Minibinder variants against nicotinic acid mononucleotide adenyltransferase

The starting design is a 63-residue minibinder that lays two helices and their connecting loop against the strands and loops of its target, nicotinic acid mononucleotide adenyltransferase. Nothing here is measured: all structures and binding effects are computational predictions.

Target sequence: MKKIIILLIMLSVSFSYAQKERSLNLNKETNLIEVVYYHDNGEVSQTGYYTAEGKLHGEWFSYCNEGNKIVSAKYDNGIKVGKWFYWSGDNLKEVDYSNNAIASVNEWKNSNTSVASNR

Starting design: QHMTETERLLEEFADNAEELRANGAAVFIGDPEPPGPSEETKRKQAATRRKNASILAKLVALQ

Modelled complex:
């Protein structure tokens, strides 16, 4: 009885100590810091890259607590660029950035693709 | 408890990068758009970026 209780306590403590908020790695070929952030439940919450100076760079992704991708983003040395995607339920929103400025917005939901203005 | 020099430098780098995000220097996806930074905030951001450039140089040298 006491040995089983001690084992259960040890397992509980191990779970608490195993949680990480982030994981970091230097990629020497690109000189970028690769980063992974985690939700409290241990699922990935964000992935991306930092420049040498700590600016957002490259492709960044955000995920919900269940592991589904909810945002796809792109940065060039801290500047928002390219196509950004937001997933919310059955809705997909696409935002085109040019040098931090919104160039266009499109939205889709369960049917033919259409262009939506930011109104 | 025994962190390597590489691990220690990576942790410091990340703390600085996240400070920049919190100060509005690097707007992350899904974060509220911050107001424009003051001149004092800009100077602090520049200093923090220089620290990270130095940390990265040390990380490269350790590899």
């Amino acid at each position: 009885m006491k040995k089983i209780i001690i084992l259960l306590i040890m397992l509980s403590v191990s779970f608490s100590y195993a949680q990480k908020e982030r994981s970091l790695n230097l990629n020497k070929e690109t000189n970028l810091i690769e980063v992974v952030y985690y939700h409290d439940n241990g699922e990935v919450s964000q992935t991306g890259y930092y420049t040498a100076e700590g600016k957002l760079h490259g492709e960044w992704f955000s995920y919900c607590n269940e592991g589904n991708k909810i945002v796809s983003a792109k940065y060039d040395n801290g500047i928002k660029v390219g196509k950004w995607f937001y997933w919310s339920g059955d809705n997909l929103k696409e935002v085109d950035y040019s040098n931090n400025a919104i160039a266009s917005v499109n939205e889709w939901k369960n049917s033919n693709t259409s262009v939506a203005s930011n109104r | 408890q025994h962190m390597t020099e590489t691990e220690r430098l990576l942790e410091e780098f990340a703390d600085n990068a996240e400070e920049l995000r919190a100060n509005g220097a690097a707007v992350f996806i899904g974060d509220p758009e911050p107001p424009g930074p003051s001149e004092e905030t800009k100077r602090k951001q520049a200093a923090t970026r220089r620290k990270n450039a130095s940390i990265l140089a040390k990380l490269v040298a350790l590899q």

On binder helix 1, Leu10, Phe13, Ala14 and Ala17 cover a surface that includes target Leu24, Ile33 and Tyr50, while binder Glu11, Asp15 and Glu18 form salt bridges with target Arg22. In the binder's loop, Val27 makes a backbone hydrogen bond to target Tyr75, and Glu33 pairs with target Lys80. Helix 2 runs along target Ala52, Glu53 and Lys55 and sets its Leu56 against target Leu26, Ile33 and Ala52.

Each mutant is made from, and compared with, the template, meaning the best design so far. Substitutions are always in the binder.

1. For the E18L mutant, the predicted affinity holds steady. Leucine still rests against target Tyr37 but gives up glutamate's hydrogen bond to it and the salt bridge with target Arg22. Those polar contacts appear dispensable when the packing remains. The substitution is not kept.

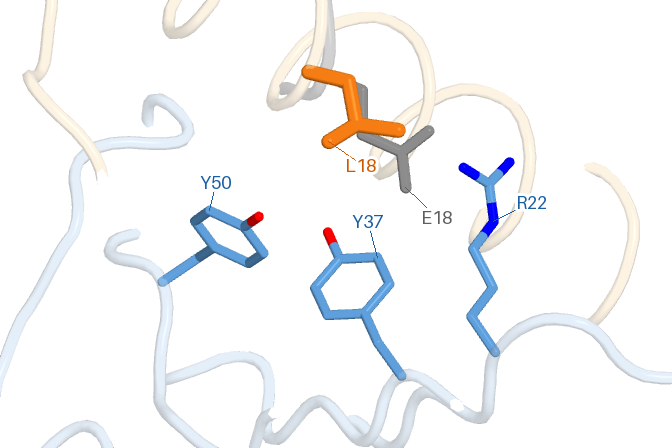
E18L beside target Arg22, Tyr37 and Tyr50, with the old side chain gray, the new one orange and target residues blue. In every panel, a dashed line is a polar contact in that particular model; only those that persist from model to model count as bonds in the text.

2. The computed outcome of E18G is a loss of binding, and the template stays. The mutant cannot be placed reliably, so its contacts are unknown. Unlike leucine, glycine has no side chain to cover target Tyr37, and it tends to loosen helices; either could account for the difference.

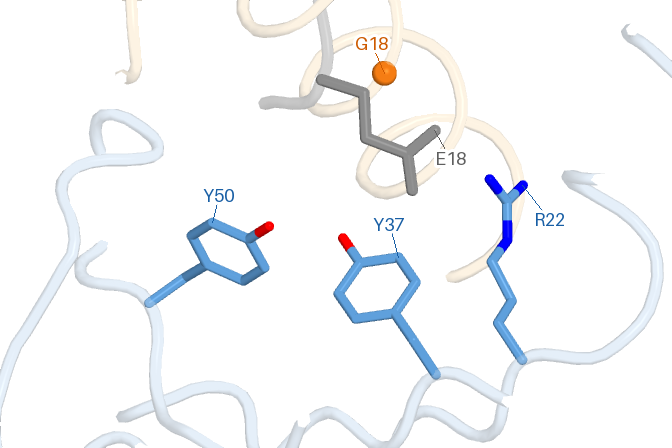
E18G with target Arg22, Tyr37 and Tyr50.

3. If the binder takes on A26I and V60K, its engagement with the target is predicted to be impaired. Ile26 gives the binder's loop a new contact with target Leu56, while position 60 on helix 2 remains peripheral. Binder Phe28 gains packing on target Tyr37, but binder Phe13, Glu18 and Arg49 lose theirs on target Ala52, Tyr37 and Glu53, respectively. These losses may outweigh the gains, and neither substitution is kept.

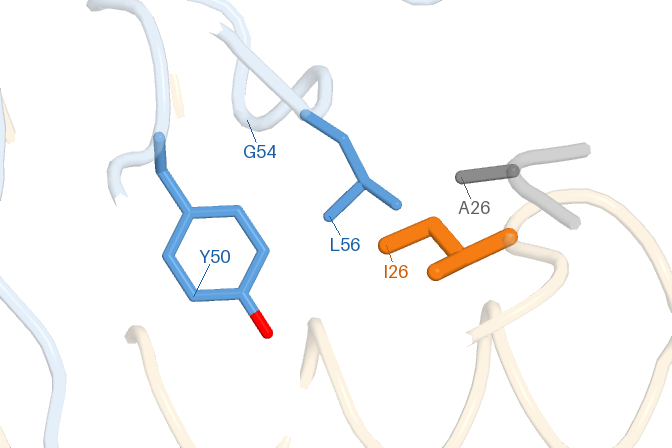
A26I with target Tyr50, Gly54 and Leu56.

4. E11Q versus the template: about equivalent in predicted binding. Glutamine retains the backbone hydrogen bond to target Arg22 and replaces the salt bridge with a neutral hydrogen bond. With binder Asp15 and Glu18 still paired to that arginine, this charge is probably redundant. The template is unchanged.

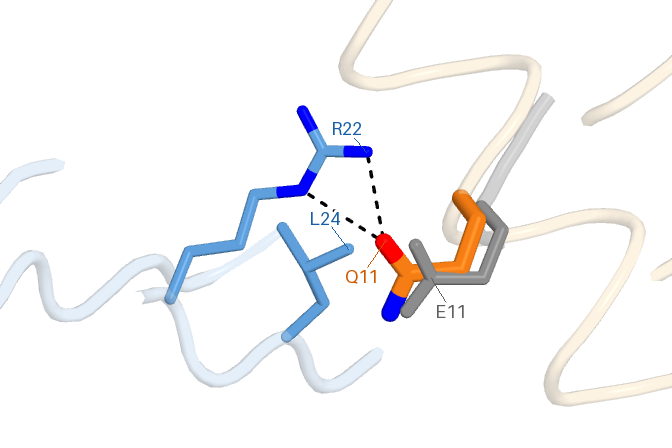
E11Q with target Arg22 and Leu24.

5. Together, F13Y and L20H seem to hurt predicted binding badly, and both are dropped. In the template, Phe13 nestles among target Ile33, Tyr50, Ala52 and Gly54, while Leu20, further along helix 1, only grazes target Glu53 and Gly54. No dependable pose emerges for the mutant. Burying a hydroxyl in that largely nonpolar site could be costly, but the histidine may equally be responsible.

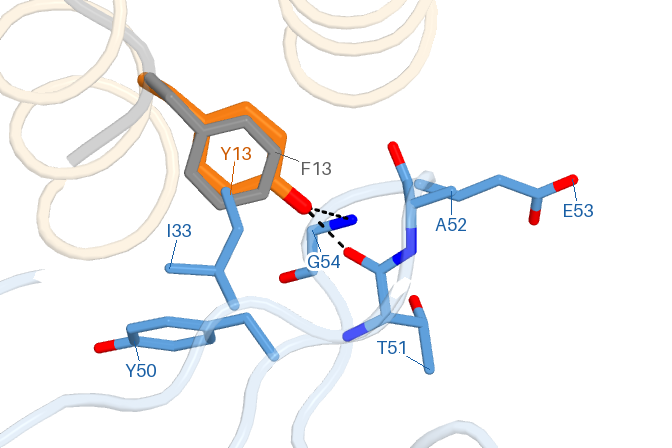
F13Y with target Ile33 and the stretch from Tyr50 to Gly54.

6. The I29V and E33Q mutant, built from the template, is modelled as neither stronger nor weaker. Binder position 29 goes from no stable contact to brushing target Tyr86, and Gln33 loses the salt bridge with target Lys80. That bridge may be worth little, or new contacts between binder Arg21 and target Tyr50 may compensate. Neither loop substitution is kept.

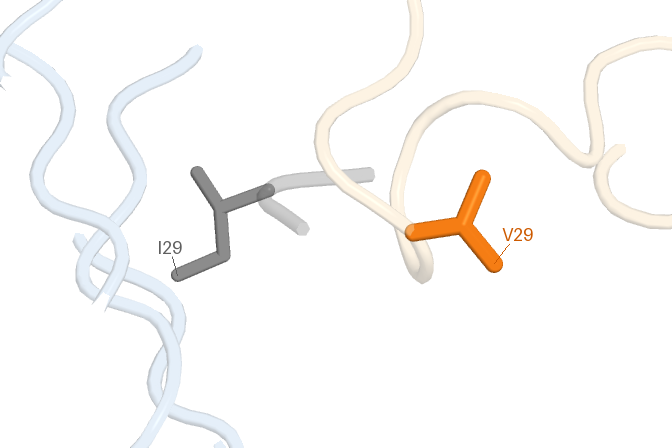
I29V with the old binder laid onto the new pose and no target residue near enough to draw.

7. For L59I, the computed affinity stays about level, and the template stands. Binder Leu59, on helix 2, only skims target Leu26 and Ile33, and isoleucine skims just the former. Exchanging similar nonpolar side chains at the rim probably disturbs little.

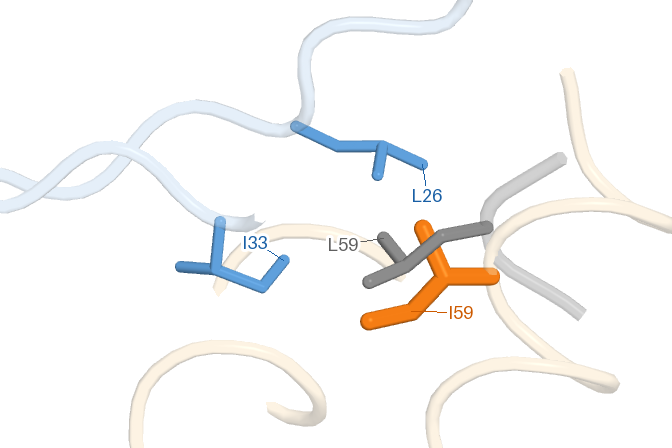
L59I with target Leu26 and Ile33.

8. The predicted outcome of A14S with Q63T is a large loss of binding, so neither is kept. Binder Ala14 sits against target Arg22 and Leu24, and the binder's terminal Gln63 against target Leu26 and Lys28. The mutant's placement is uncertain. Serine is more polar and less favorable in a helix than alanine, and threonine has less reach than glutamine, so either could contribute.

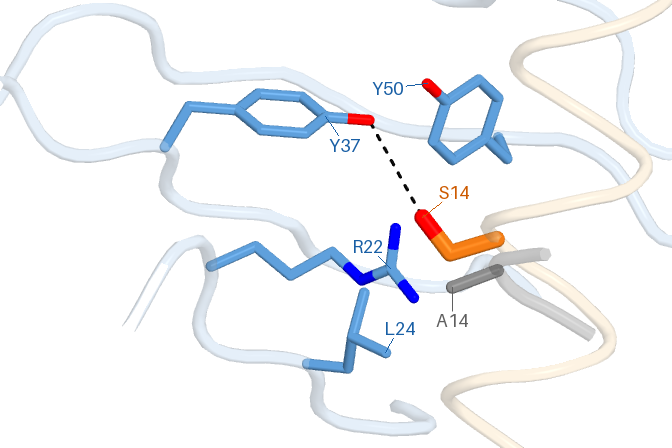
A14S with target Arg22, Leu24, Tyr37 and Tyr50.

9. If the binder takes on A14L and D15V, its engagement is expected to weaken. Leucine adds bulk where alanine fits against target Arg22 and Leu24, and valine cannot reproduce aspartate's salt bridge with that arginine. Crowding and lost charge are both plausible, though there is no trustworthy pose to check them against. The pair is dropped.

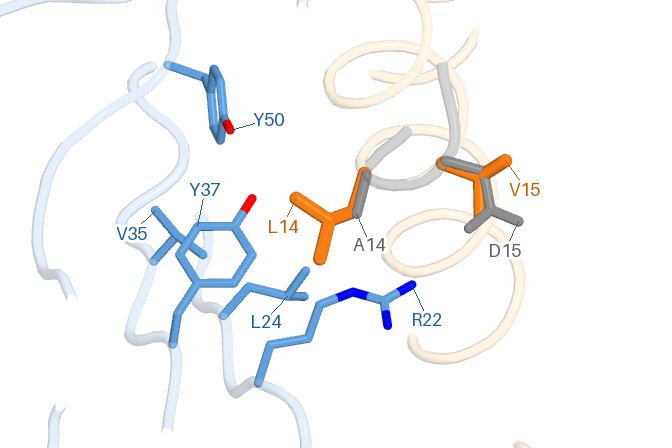
A14L and D15V with target Arg22, Leu24, Val35, Tyr37 and Tyr50.

10. E18Q with L20H versus the template: predicted to be far weaker, and not kept. Glutamine removes a charge facing target Arg22, but the new contacts cannot be resolved. Since E18L tolerates losing that charge and L20H also appears in mutant 5, suspicion falls on the histidine. It is never tested alone, however, and the faint contacts of binder Leu20 do not explain so large an effect.

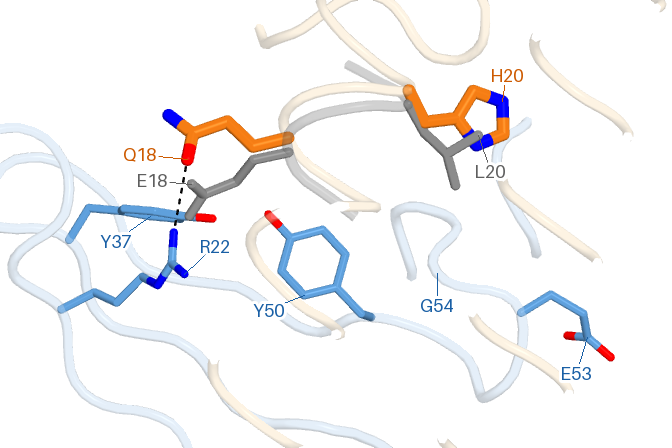
E18Q and L20H with target Arg22, Tyr37, Tyr50, Glu53 and Gly54.

11. The L56H substitution seems to help predicted binding greatly. Histidine preserves leucine's packing against target Leu26, Ile33 and Ala52, and also reaches target Asn31, hydrogen bonding to its backbone. The ring probably suits this site because it covers nonpolar surface while supplying a polar partner for the main chain. Binder Arg21 also engages target Tyr50, but does so without benefit in mutants 6 and 7. This mutant becomes the template.

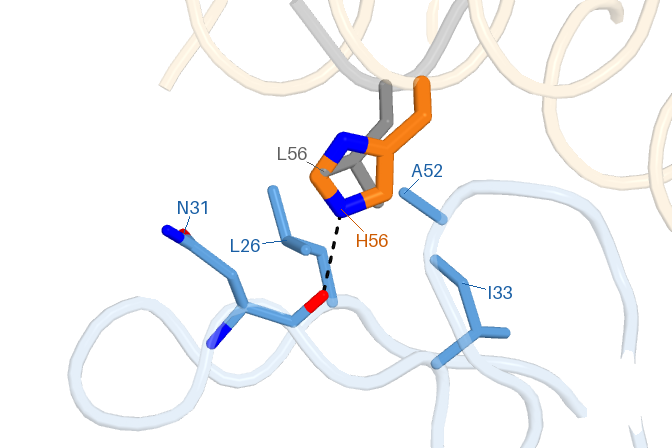
L56H with target Leu26, Asn31, Ile33 and Ala52.

12. Built from the new template, the F13V and V60W mutant is predicted to be much the weaker binder. Valine may be too small to span target Ile33, Tyr50, Ala52 and Gly54 as phenylalanine does, and tryptophan adds considerable bulk where binder Val60 just reaches target Leu26 and Asn31. No reliable pose supports either explanation over the other, and both substitutions are dropped.

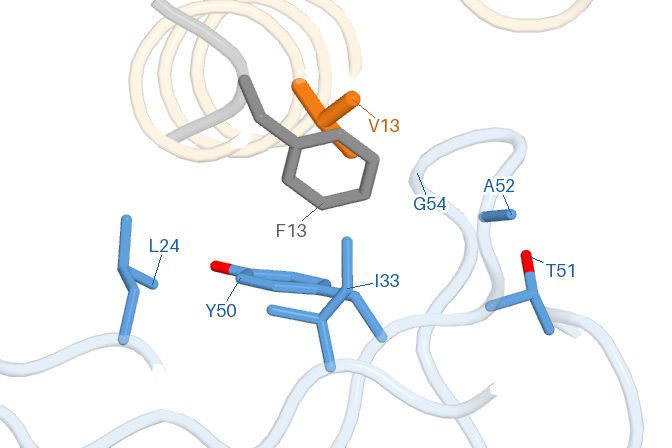
F13V with target Leu24, Ile33, Tyr50, Thr51, Ala52 and Gly54.

13. For F28L, the modelled affinity holds steady. In the template, binder Phe28 lies against target Gln46 and Trp60, whereas leucine finds no lasting contact. The aromatic packing at this loop position apparently adds little. The template is unchanged.

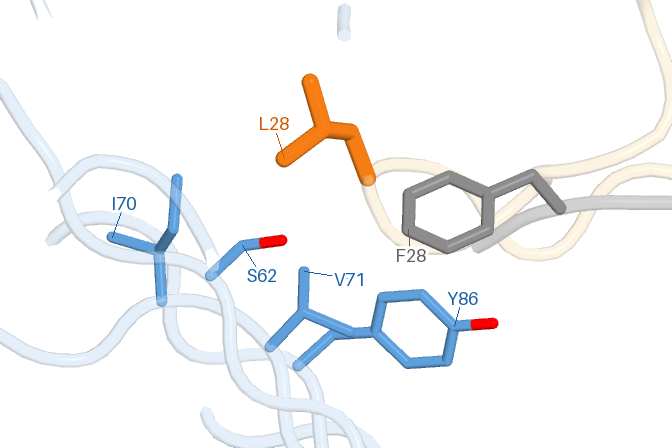
F28L with target Ser62, Ile70, Val71 and Tyr86, the old binder laid onto the new pose.

14. The computed outcome of R49L with H56E is a large loss of binding, and neither is kept. Binder Leu49 maintains the packing on target Glu53 and Lys55 while removing a positive charge near that lysine, which looks harmless. Binder Glu56 retains only target Ala52, losing histidine's other packing and its hydrogen bond to target Asn31. The backbone hydrogen bond between binder Ala53 and target Ala52 also disappears. Glutamate, charged and normally unable to donate a hydrogen bond, is the likelier cause, though it is not isolated.

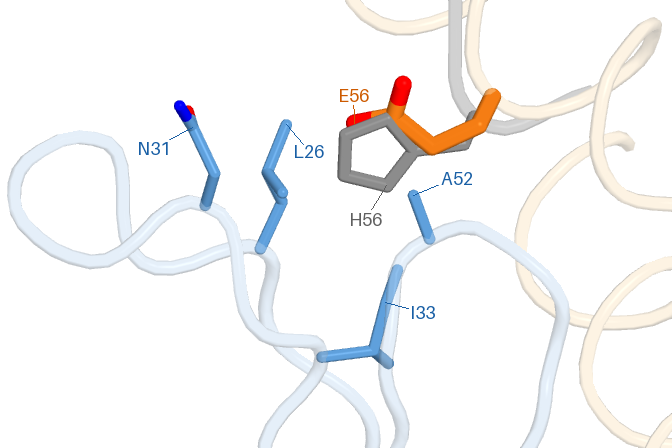
H56E with target Leu26, Asn31, Ile33 and Ala52.

15. If the binder takes on F28M and G36P, its engagement is predicted to be enhanced. Methionine trades phenylalanine's packing on target Gln46 and Trp60 for glancing contact with target Gln46 and Tyr75, and binder position 36 has no stable contact before or after. The contacts therefore do not explain the gain. Proline might stiffen the loop, but neither substitution can be credited alone. Both enter the template.

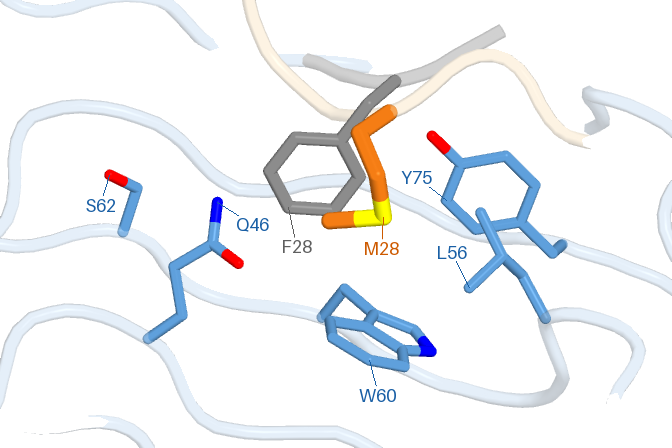
F28M with target Gln46, Leu56, Trp60, Ser62 and Tyr75.

16. Q1N versus the template: about equivalent in computed binding. Neither amide side chain makes lasting contact with the target from the binder's amino terminus, so shortening it presumably matters little. It is not carried forward.

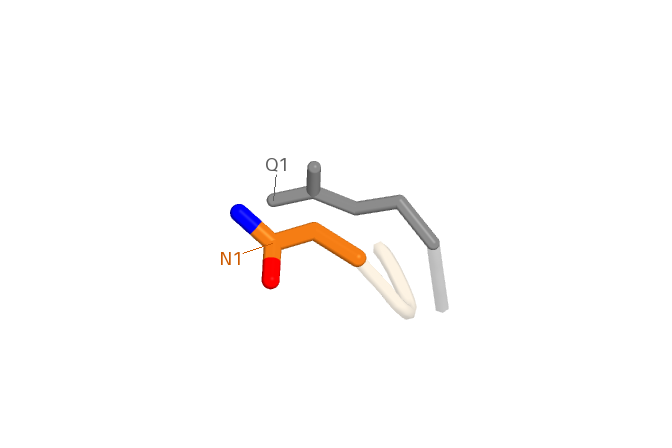
Q1N, with no target residue near enough to draw.

17. Combining L10A and F13V seems to hurt predicted binding severely, and the template stays. Both shrink the nonpolar face of helix 1, where Leu10 covers target Leu24 and Phe13 fills the site around target Ile33 and Tyr50. Lost packing is a reasonable inference, although the mutant cannot be positioned with confidence. As in mutant 12, valine's own share is unknown.

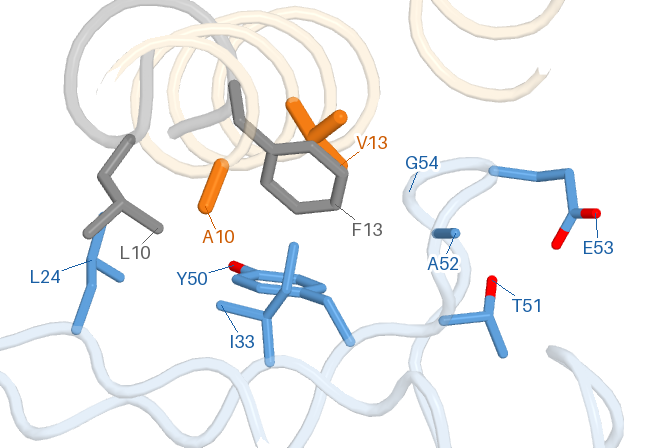
L10A and F13V with target Leu24, Ile33 and the stretch from Tyr50 to Gly54.

18. The F13I and I29R mutant, built from the template, is predicted to be neither stronger nor weaker. Binder Ile13 only grazes target Ile33, binder His56 loses its packing there, and Arg29 gives up a faint contact with target Trp84. New contacts may compensate: binder Ala17 meets target Gly54, binder Met28 meets target Ala73, and binder Val27 makes a backbone hydrogen bond to target Tyr86. An aromatic ring at binder position 13 thus appears not to be essential in every setting. Neither substitution is kept.

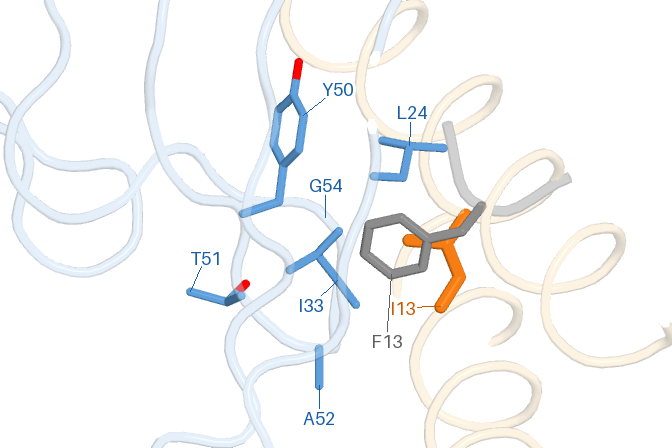
F13I with target Leu24, Ile33, Tyr50, Thr51, Ala52 and Gly54.

19. For the I29P and E33D mutant, the predicted affinity improves. Where isoleucine merely brushes target Trp84, proline settles against target Trp60, Val71, Ala73 and Tyr75, a patch that should suit its compact nonpolar ring. Binder Asp33 forms the salt bridge with target Lys80 that Glu33 no longer makes in the template. These gains apparently outweigh binder Glu11 losing its backbone hydrogen bond to target Arg22 and binder Glu18 leaving target Tyr37. The two substitutions are not separated, and both are kept.

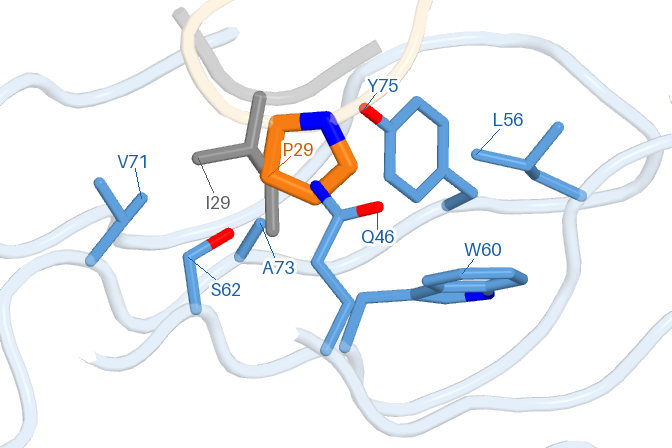
I29P with target Gln46, Leu56, Trp60, Ser62, Val71, Ala73 and Tyr75.

The best design overall is mutant 19, which carries F28M, I29P, E33D, G36P and L56H. It is predicted to bind far better than the starting design, and its interface is modelled with confidence.

Final design: QHMTETERLLEEFADNAEELRANGAAVMPGDPDPPPPSEETKRKQAATRRKNASIHAKLVALQ

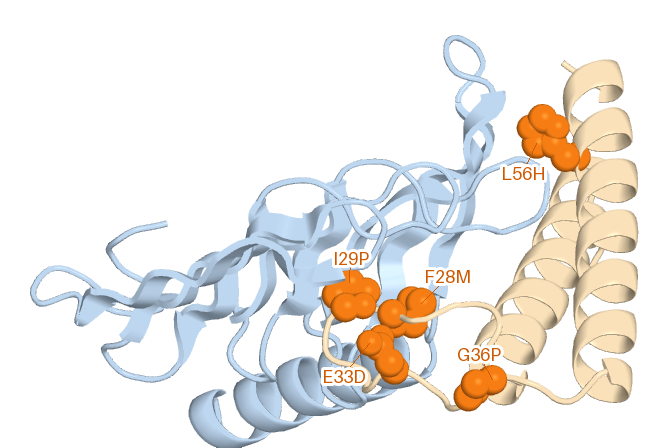
The final complex, with the target pale blue, the binder pale orange and side chains that differ from the start as orange spheres.

Against this target, the predictions most clearly favor histidine at binder position 56, where it packs against target Ile33 and Ala52 and hydrogen bonds to the backbone of target Asn31. On helix 1 they favor a nonpolar face, with large Leu10 and Phe13 and small Ala14 and Ala17, covering target Leu24, Ile33 and Tyr50. Acids at binder positions 11, 15 and 18 surround target Arg22, although the charge at either 11 or 18 can be spared. In the binder's loop, the favored arrangement puts Met28 against target Leu56 and Trp60, Pro29 on the patch around target Trp60 and Tyr75, and Asp33 beside target Lys80, with Pro36 making no steady contact; all of these come from paired substitutions.

The predictions argue against glycine at binder position 18. With less certainty, because each comes with a second substitution, they also disfavor glutamate at 56, histidine at 20, valine or tyrosine at 13, serine or leucine at 14, and lysine or tryptophan at 60.